Q: The target is bacterial nicotinamide-nucleotide amidohydrolase PncC: MDGATRRAARETARVLGERGWWLATAESCTGGLVSGALTAVSGSSAWFAGGVVAYSNAVKESLLDVPRLLLEAHGAVSREVVLAMASGAAQRFGVQCAVSVSGVAGPTGGTSEKPVGTVWLGFSVDGVATAEVHRFEGDRESVRGQSVLAALEGLVRRVG

The starting nanobody, numbered sequentially along its chain, is: QVQLVETGGGLVQPGGSLRLSCTASGFPVSRYIMNWVRQAPGKGLEWLSGINAFPGKTYYADSVKGRFTISRDNAKNTLYLQMNSLQPDDTAVYFCARSRGGFRISSIDYWGQGTQVTVSS

A model of the two together, with the target as the first chain:
């Protein structure tokens, strides 16, 4: 885990701690790496509730209550689905904050509309759901790492 | 199927106390953010207090901090609001409410019917 990601994880801990808020994650393409970065911060048990690795659409439906119609209409890598994933995680864990990640990490799986490196981030912060899209460069490992950093920075901007 | 039923309201003298109860059915209160909200006559909704599902941390609006205490009994599936040092401007309908996430009125997906609290000499 690089220094920028470690600093962003510590800043996430700080802003959550100042509000007394708790965080959950919903991860697809990052496979648990966001949770891994968060739990690497000493004392994370005071603000990190847990997460779901929702790698398949069926798991997004069953564990995060993502509507099947959204998955069919927009695909898993979409604004609509990451908003539902983040809201679903916040509800499932009963916490104020959630972050979701769904994207095309590569080297395969891209389309002209969603090329390799397309990553959607969802945020549910105190009941307000928002999203971001990124087009990251690099190989699979790099796309996943950039997604982790962007998720943490996105939390800091919304909570802080 | 989801239902919230408040009890314990009534008429009380200034400086008095009341304890409100909210019995939930159709979901476990331990798994959701739960809130108390009030509406004074002719006024808007005012969020008062909440308790998160994990780990059960409590939060209060400044207007009631130190006077009101939220709690829950997971075995009875019931939320409570202990109200002390009541004053005439605490007169309102008090609602128990479930949240999808967060401690904002806009996050509430289910409301109780409310219970009237009247503070008057």
């Amino acid at each position: 885990m690089d220094g920028a990601t470690r600093r962003a994880a510590r800043e996430t801990a700080r802003v959550l701690g100042e509000r007394g808020w708790w965080l959950a994650t919903a991860e697809s393409c990052t496979g648990g790496l966001v949770s891994g970065a968060l739990t690497a911060v000493s004392g994370s048990s005071a603000w990190f509730a847990g997460g779901v690795v929702a790698y398949s659409n069926a798991v997004k439906e069953s564990l995060l209550d993502v509507p099947r119609l959204l998955l069919e209409a927009h695909g898993a890598v979409s604004r609509e689905v990451v908003l539902a994933m983040a809201s679903g995680a916040a509800q499932r864990f009963g916490v104020q904050c959630a972050v979701s990640v769904s994207g095309v990490a590569g080297p395969t799986g891209g389309t002209s509309e969603k090329p390799v490196g397309t990553v959607w981030l969802g945020f549910s912060v105190d009941g307000v759901a928002t999203a971001e899209v990124h087009r990251f460069e690099g190989d699979r490992e790099s796309v996943r790492g950039q997604s982790v950093l962007a998720a943490l920075e996105g939390l800091v901007r919304r909570v802080g | 199927q989801v239902q919230l039923v408040e009890t314990g309201g009534g008429l009380v003298q200034p400086g008095g106390s009341l304890r409100l109860s909210c019995t939930a059915s159709g979901f476990p209160v331990s798994r959701y953010i739960m809130n108390w909200v009030r509406q004074a006559p002719g006024k808007g909704l005012e969020w008062l207090s909440g308790i998160n599902a994990f780990p059960g941390k409590t939060y209060y609006a400044d207007s009631v901090k130190g006077r009101f205490t939220i709690s829950r009994d997971n075995a009875k599936n019931t939320l409570y609001l202990q109200m002390n040092s009541l004053q005439p401007d605490d007169t309102a309908v008090y609602f128990c409410a479930r949240s999808r996430g967060g401690f904002r009125i806009s996050s509430i997906d289910y409301w109780g019917q409310g219970t009237q609290v009247t503070v008057s000499s």

A: Structures and binding changes alike are computed predictions, unconfirmed by measurement.

Q: What does N52→Y + Y59→N + R100→S do? Binder Y59 hydrogen-bonds to target Q96 and the G20 backbone. Binder N52 grazes target W22, G94 and Q96, and binder R100 grazes target A90 and Q91.

A: Predicted binding is weaker, and the mutant cannot be placed reliably. Asparagine may be too short to replace tyrosine's bonds. The starting sequence remains the working design.

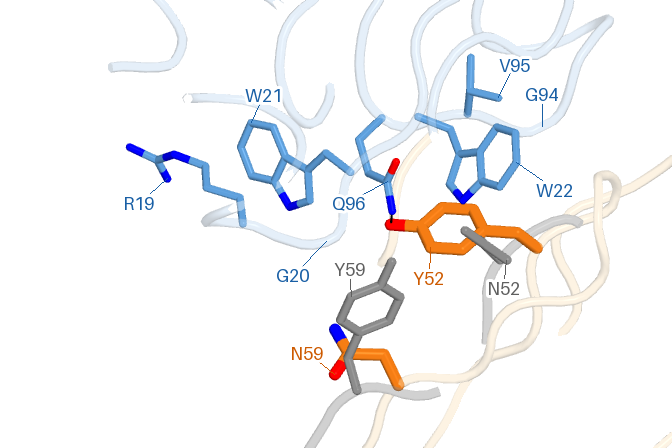
N52→Y + Y59→N near target G20, W22 and Q96, with old side chains gray, new ones orange and target residues blue. In every panel, a dashed line is a polar contact in that particular model; the text counts only contacts that most of the models share.

Q: And R31→D + G101→E + R104→Y? Binder R31 lies near positively charged target R92, binder G101 shares a backbone hydrogen bond with target G127, and binder R104 forms a salt bridge with target D126.

A: This is expected to hurt, so it is dropped. Its contacts are uncertain, but losing the salt bridge could outweigh relieving the repulsion.

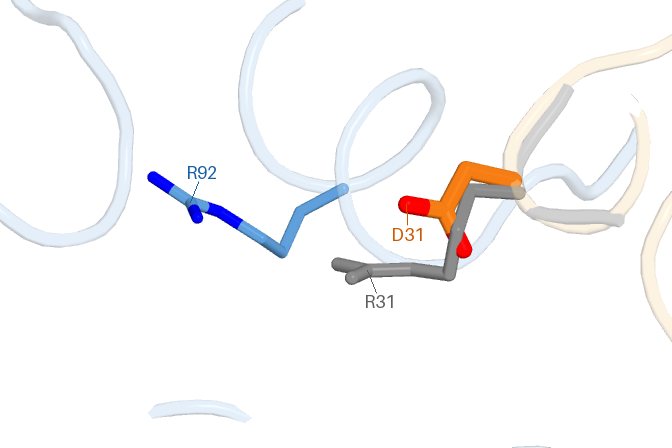
R31→D near target R92, overlaid on the earlier pose.

Q: What about P55→L + R100→L? The proline rests against target W22, while the arginine skims target A90 and Q91.

A: The predicted effect is negative, and neither edit stays. No clear placement emerges; proline's rigidity may help shape CDR2.

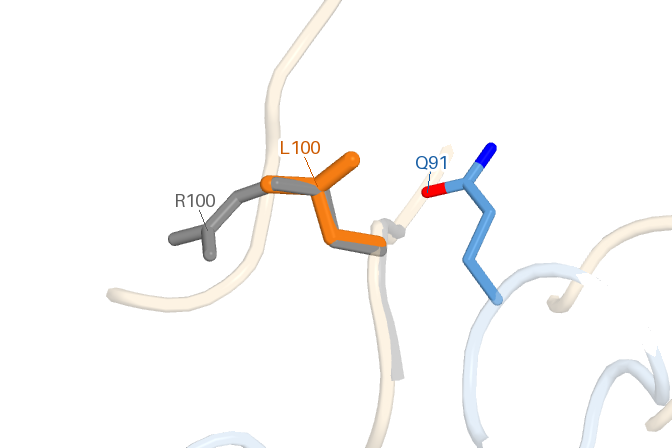
R100→L near target Q91, overlaid on the earlier pose.

Q: How does G101→N + S107→T fare? Both are in CDR3, where the glycine bonds to target G127 and the serine brushes target D126 and G127.

A: Predicted binding is much stronger, making this the working design. Binder N101 keeps the backbone bond, meets target A90 and hydrogen-bonds to target S124. Binder T107 settles against target G127, and binder R104 gains a bond to target D126's backbone. The larger side chains probably fill unused space, though their contributions cannot be separated.

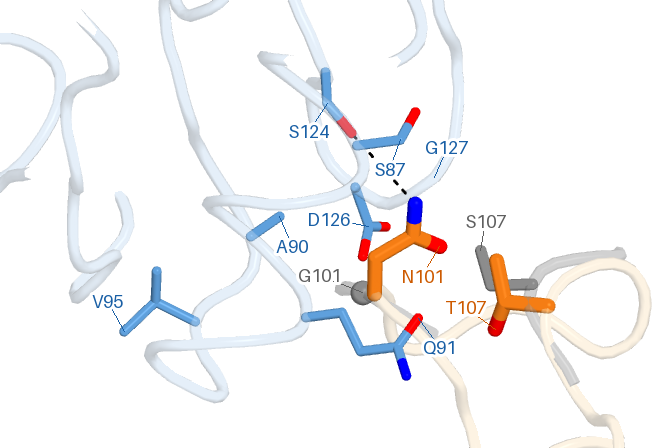
G101→N + S107→T with target A90, S124, D126 and G127.

Q: What follows from I33→N + K57→S + Y59→H? The isoleucine touches target G94 and the lysine target G20; the tyrosine bonds to target G20 and Q96 and leans on W21.

A: It is expected to hurt badly and is discarded. The binding mode is unclear, but smaller polar residues may cover this surface poorly.

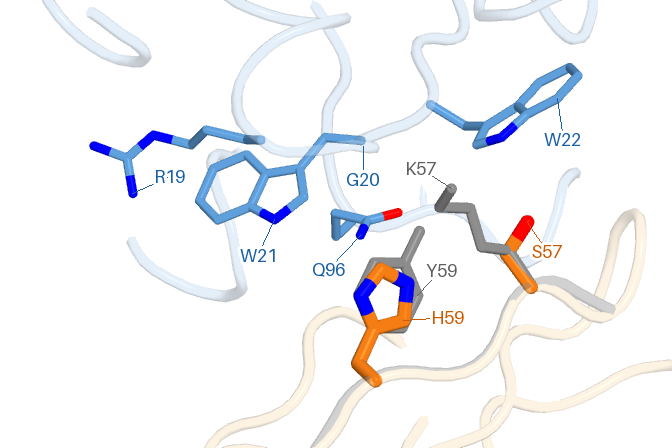
K57→S + Y59→H near target G20, W21 and Q96, overlaid on the earlier pose.

Q: And I33→F + R100→G + G102→N? The isoleucine, in CDR1, touches target G94. The arginine only skims target Q91, as the glycine does target D126 and G127.

A: The predicted effect is positive, and this becomes the working design. Binder F33 spans target G94, V95 and Q96, while binder N102 lies against target D126 and G127. The backbone bond to target G94 passes from binder A53 to F54, which also reaches target V95. Binder N101 trades its bonds to target S124 and G127 for one to the A90 backbone. Broader coverage of the target loops may explain the gain.

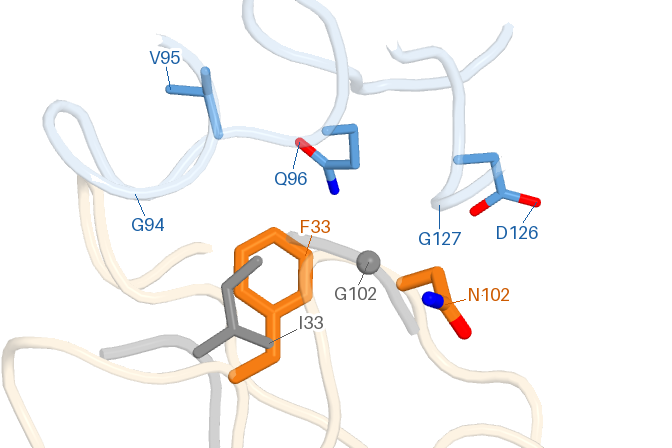
I33→F + G102→N with target G94, V95, Q96, D126 and G127.

Q: What about F54→L + P55→L + F103→T? Binder F54 contacts target W22, A49, G94 and V95, binder P55 meets target W22, and binder F103 brushes target Q96 and D126.

A: Predicted binding is much weaker, so the working design stands. Without a dependable structure, one guess is that leucines fit target W22 less well than the rings do.

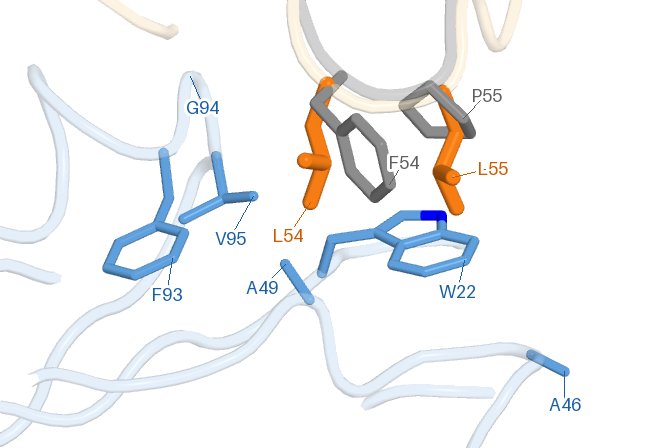
F54→L + P55→L near target W22, A49 and G94, overlaid on the earlier pose.

Q: How about P55→L + N101→G? The proline touches target W22, and the asparagine bonds to the backbones of target A90 and V95.

A: The predicted effect is strongly negative, and the pair is dropped. Its placement is unresolved, but both edits plausibly loosen loops, and glycine offers no side chain.

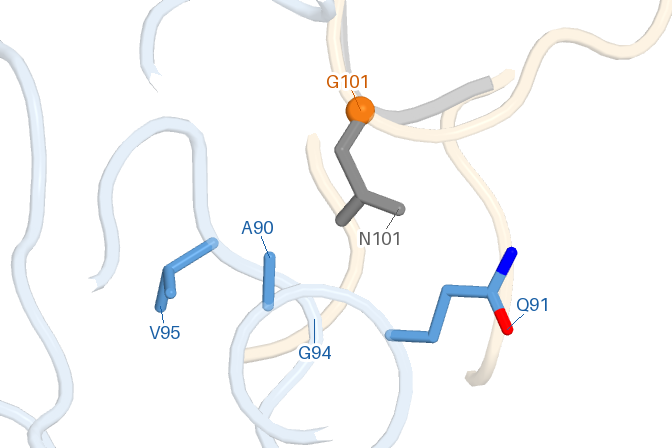
N101→G near target A90 and V95, overlaid on the earlier pose.

Q: What does F33→H + K57→H + R104→H do? The phenylalanine covers target G94 through Q96, the lysine meets target G20, and the arginine pairs with target D126.

A: This is expected to hurt greatly and is set aside. New contacts are uncertain, though mostly neutral histidine would be a poor salt-bridge partner.

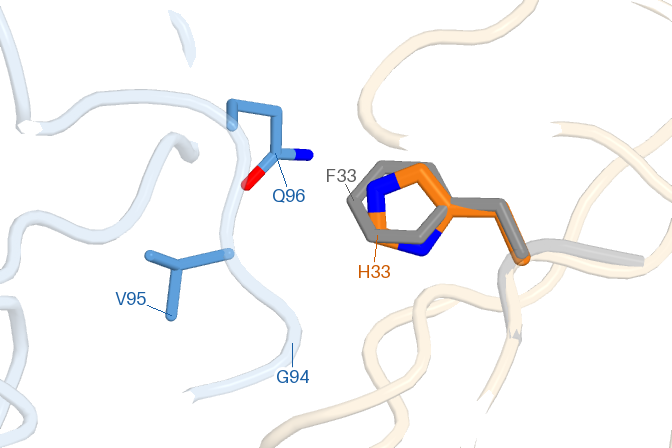
F33→H near target G94, V95 and Q96, overlaid on the earlier pose.

Q: And N52→T + P55→F + K57→T? These CDR2 residues respectively hydrogen-bond to target Q96, touch target W22 and touch target G20.

A: Predicted binding is far weaker, so none is kept. No trustworthy arrangement appears; threonine might miss target Q96, or phenylalanine might crowd target W22.

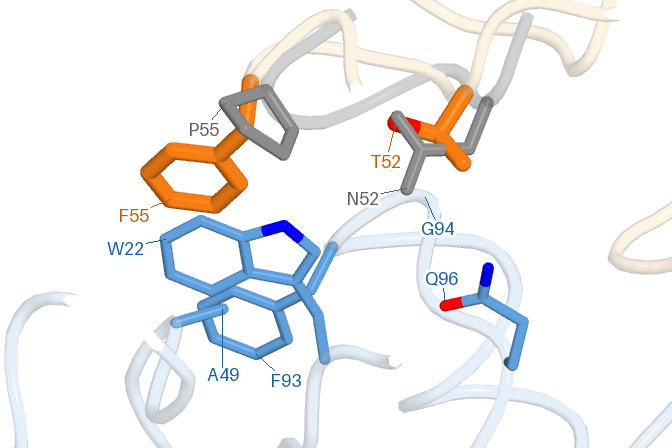
N52→T + P55→F with target W22, G94 and Q96.

Q: What about N101→R + N102→F? Binder N101 bonds to target A90 and V95, and binder N102 sits against target D126 and G127.

A: The predicted effect is sharply negative, and both asparagines stay. The geometry is uncertain, but these replacements may be too bulky.

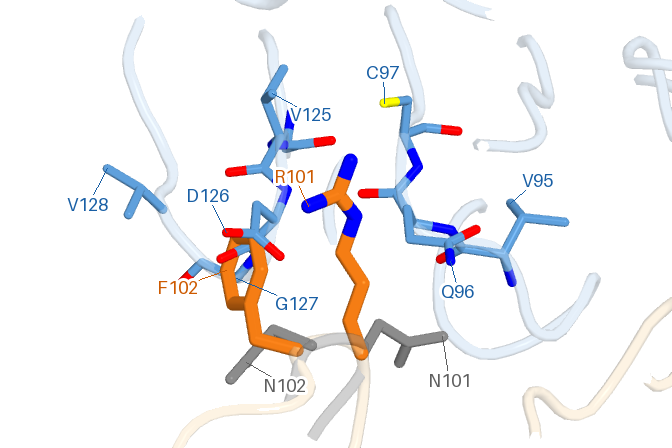
N101→R + N102→F near target V95, D126 and G127, overlaid on the earlier pose.

Q: How does I108→F fare? This CDR3 isoleucine has no consistent contact with the target.

A: It is expected to help and joins the working design. The phenylalanine makes no lasting contact either, so contacts do not explain the gain. An indirect effect on loop shape is possible.

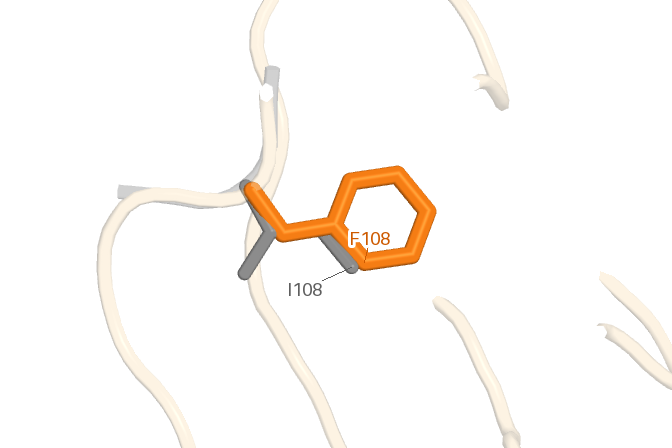
I108→F, with no target residue close enough to draw.

Q: And Y32→V + A53→P + F103→Y? The tyrosine grazes target Q91, the alanine rests on target G94, and the phenylalanine brushes target Q96 and D126.

A: Predicted binding is much weaker, and the mutant is dropped. It lacks a reliable placement; proline might distort the backbone beside binder F54.

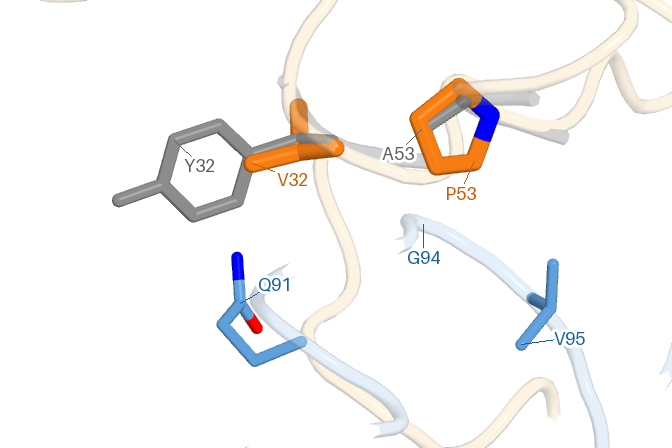
Y32→V + A53→P near target Q91, G94 and V95, overlaid on the earlier pose.

Q: What about F54→P + N101→S + F103→S? Binder F54 touches target W22, A49 and V95 and bonds to G94. Binder N101 now bonds to target A90, V95 and G127, while binder F103 skims target Q96 and D126.

A: This is expected to hurt severely, leaving the working design unchanged. New contacts are unclear, but proline lacks both an aromatic ring and a backbone NH, and serine may fall short of asparagine's partners.

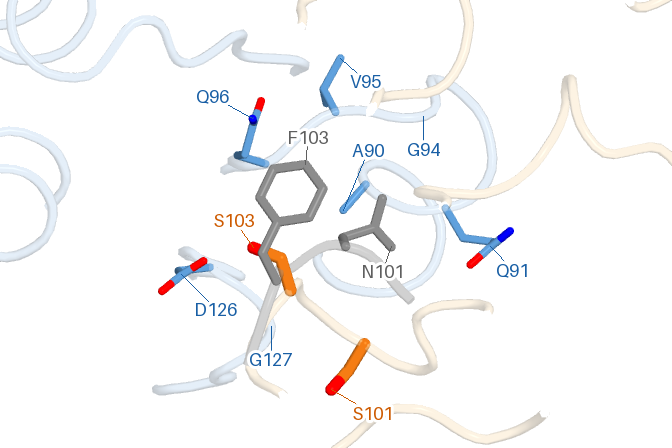
N101→S + F103→S near target A90, V95 and D126, overlaid on the earlier pose.

Q: How about Y59→T + N101→M? The tyrosine hydrogen-bonds to target G20 and Q96, the asparagine to target A90, V95 and G127.

A: The predicted effect is strongly negative, so neither carries forward. The fit is unresolved; threonine probably lacks the reach, and methionine lacks asparagine's hydrogen-bonding amide.

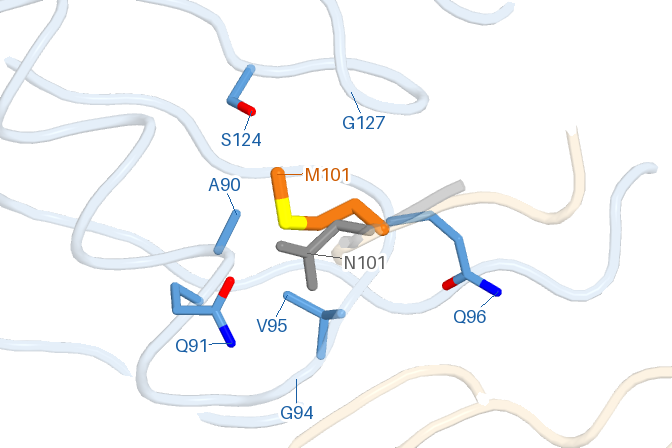
N101→M with target A90, V95 and G127.

Q: And Y32→H + N52→Q + F103→R? The tyrosine grazes target Q91, the asparagine bonds to target Q96, and the phenylalanine brushes target Q96 and D126.

A: Predicted binding is far weaker, and the edits are discarded. No dependable complex emerges. Glutamine may misalign the bond, or the aromatic residues may support the binder's loops.

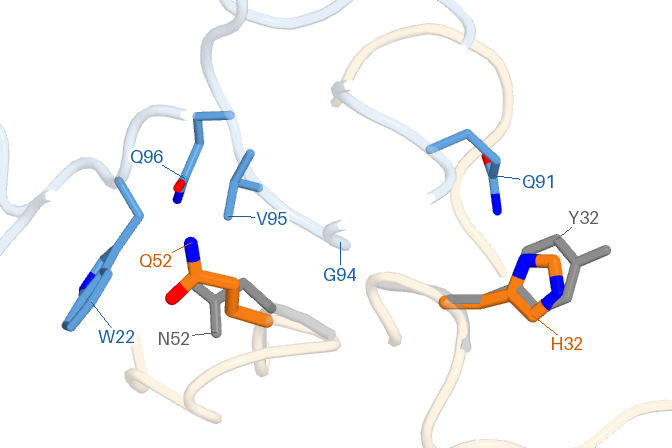
Y32→H + N52→Q near target Q91 and Q96, overlaid on the earlier pose.

Q: Which design is best overall?

A: The one carrying I33→F + R100→G + G101→N + G102→N + S107→T + I108→F. Its predicted binding is much stronger than the start's, with a confidently modelled interface: QVQLVETGGGLVQPGGSLRLSCTASGFPVSRYFMNWVRQAPGKGLEWLSGINAFPGKTYYADSVKGRFTISRDNAKNTLYLQMNSLQPDDTAVYFCARSGNNFRISTFDYWGQGTQVTVSS

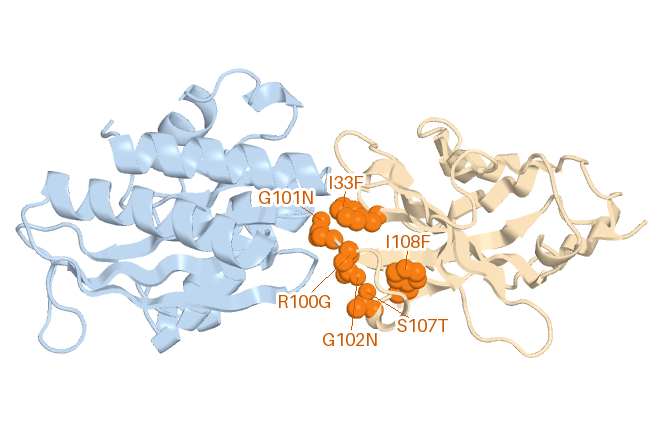
The final complex, with the target pale blue, the binder pale orange and side chains changed from the start as orange spheres.

Q: What does this target want from a binder?

A: The predictions favor rings against its surface and hydrogen bonds to its exposed backbone. Aromatic binder F33 and F54 cover the target loop around G94, and binder F54 and P55 meet target W22. Binder N52 and Y59 supply polar groups to target Q96, with the tyrosine also reaching target G20, beside binder K57.

In CDR3, they favor compact amides at binder 101 and 102, the first bonding to target backbone and the second resting on target D126, whose charge binder R104 matches. Binder F108 is the only edit assessed alone, and its predicted benefit appears indirect.

They disfavor mutants that replace binder P55, shorten Y59, remove R104's charge, or swap N52 or N101 for smaller or larger residues. Those edits always come with others, so each warning is an inference from combinations.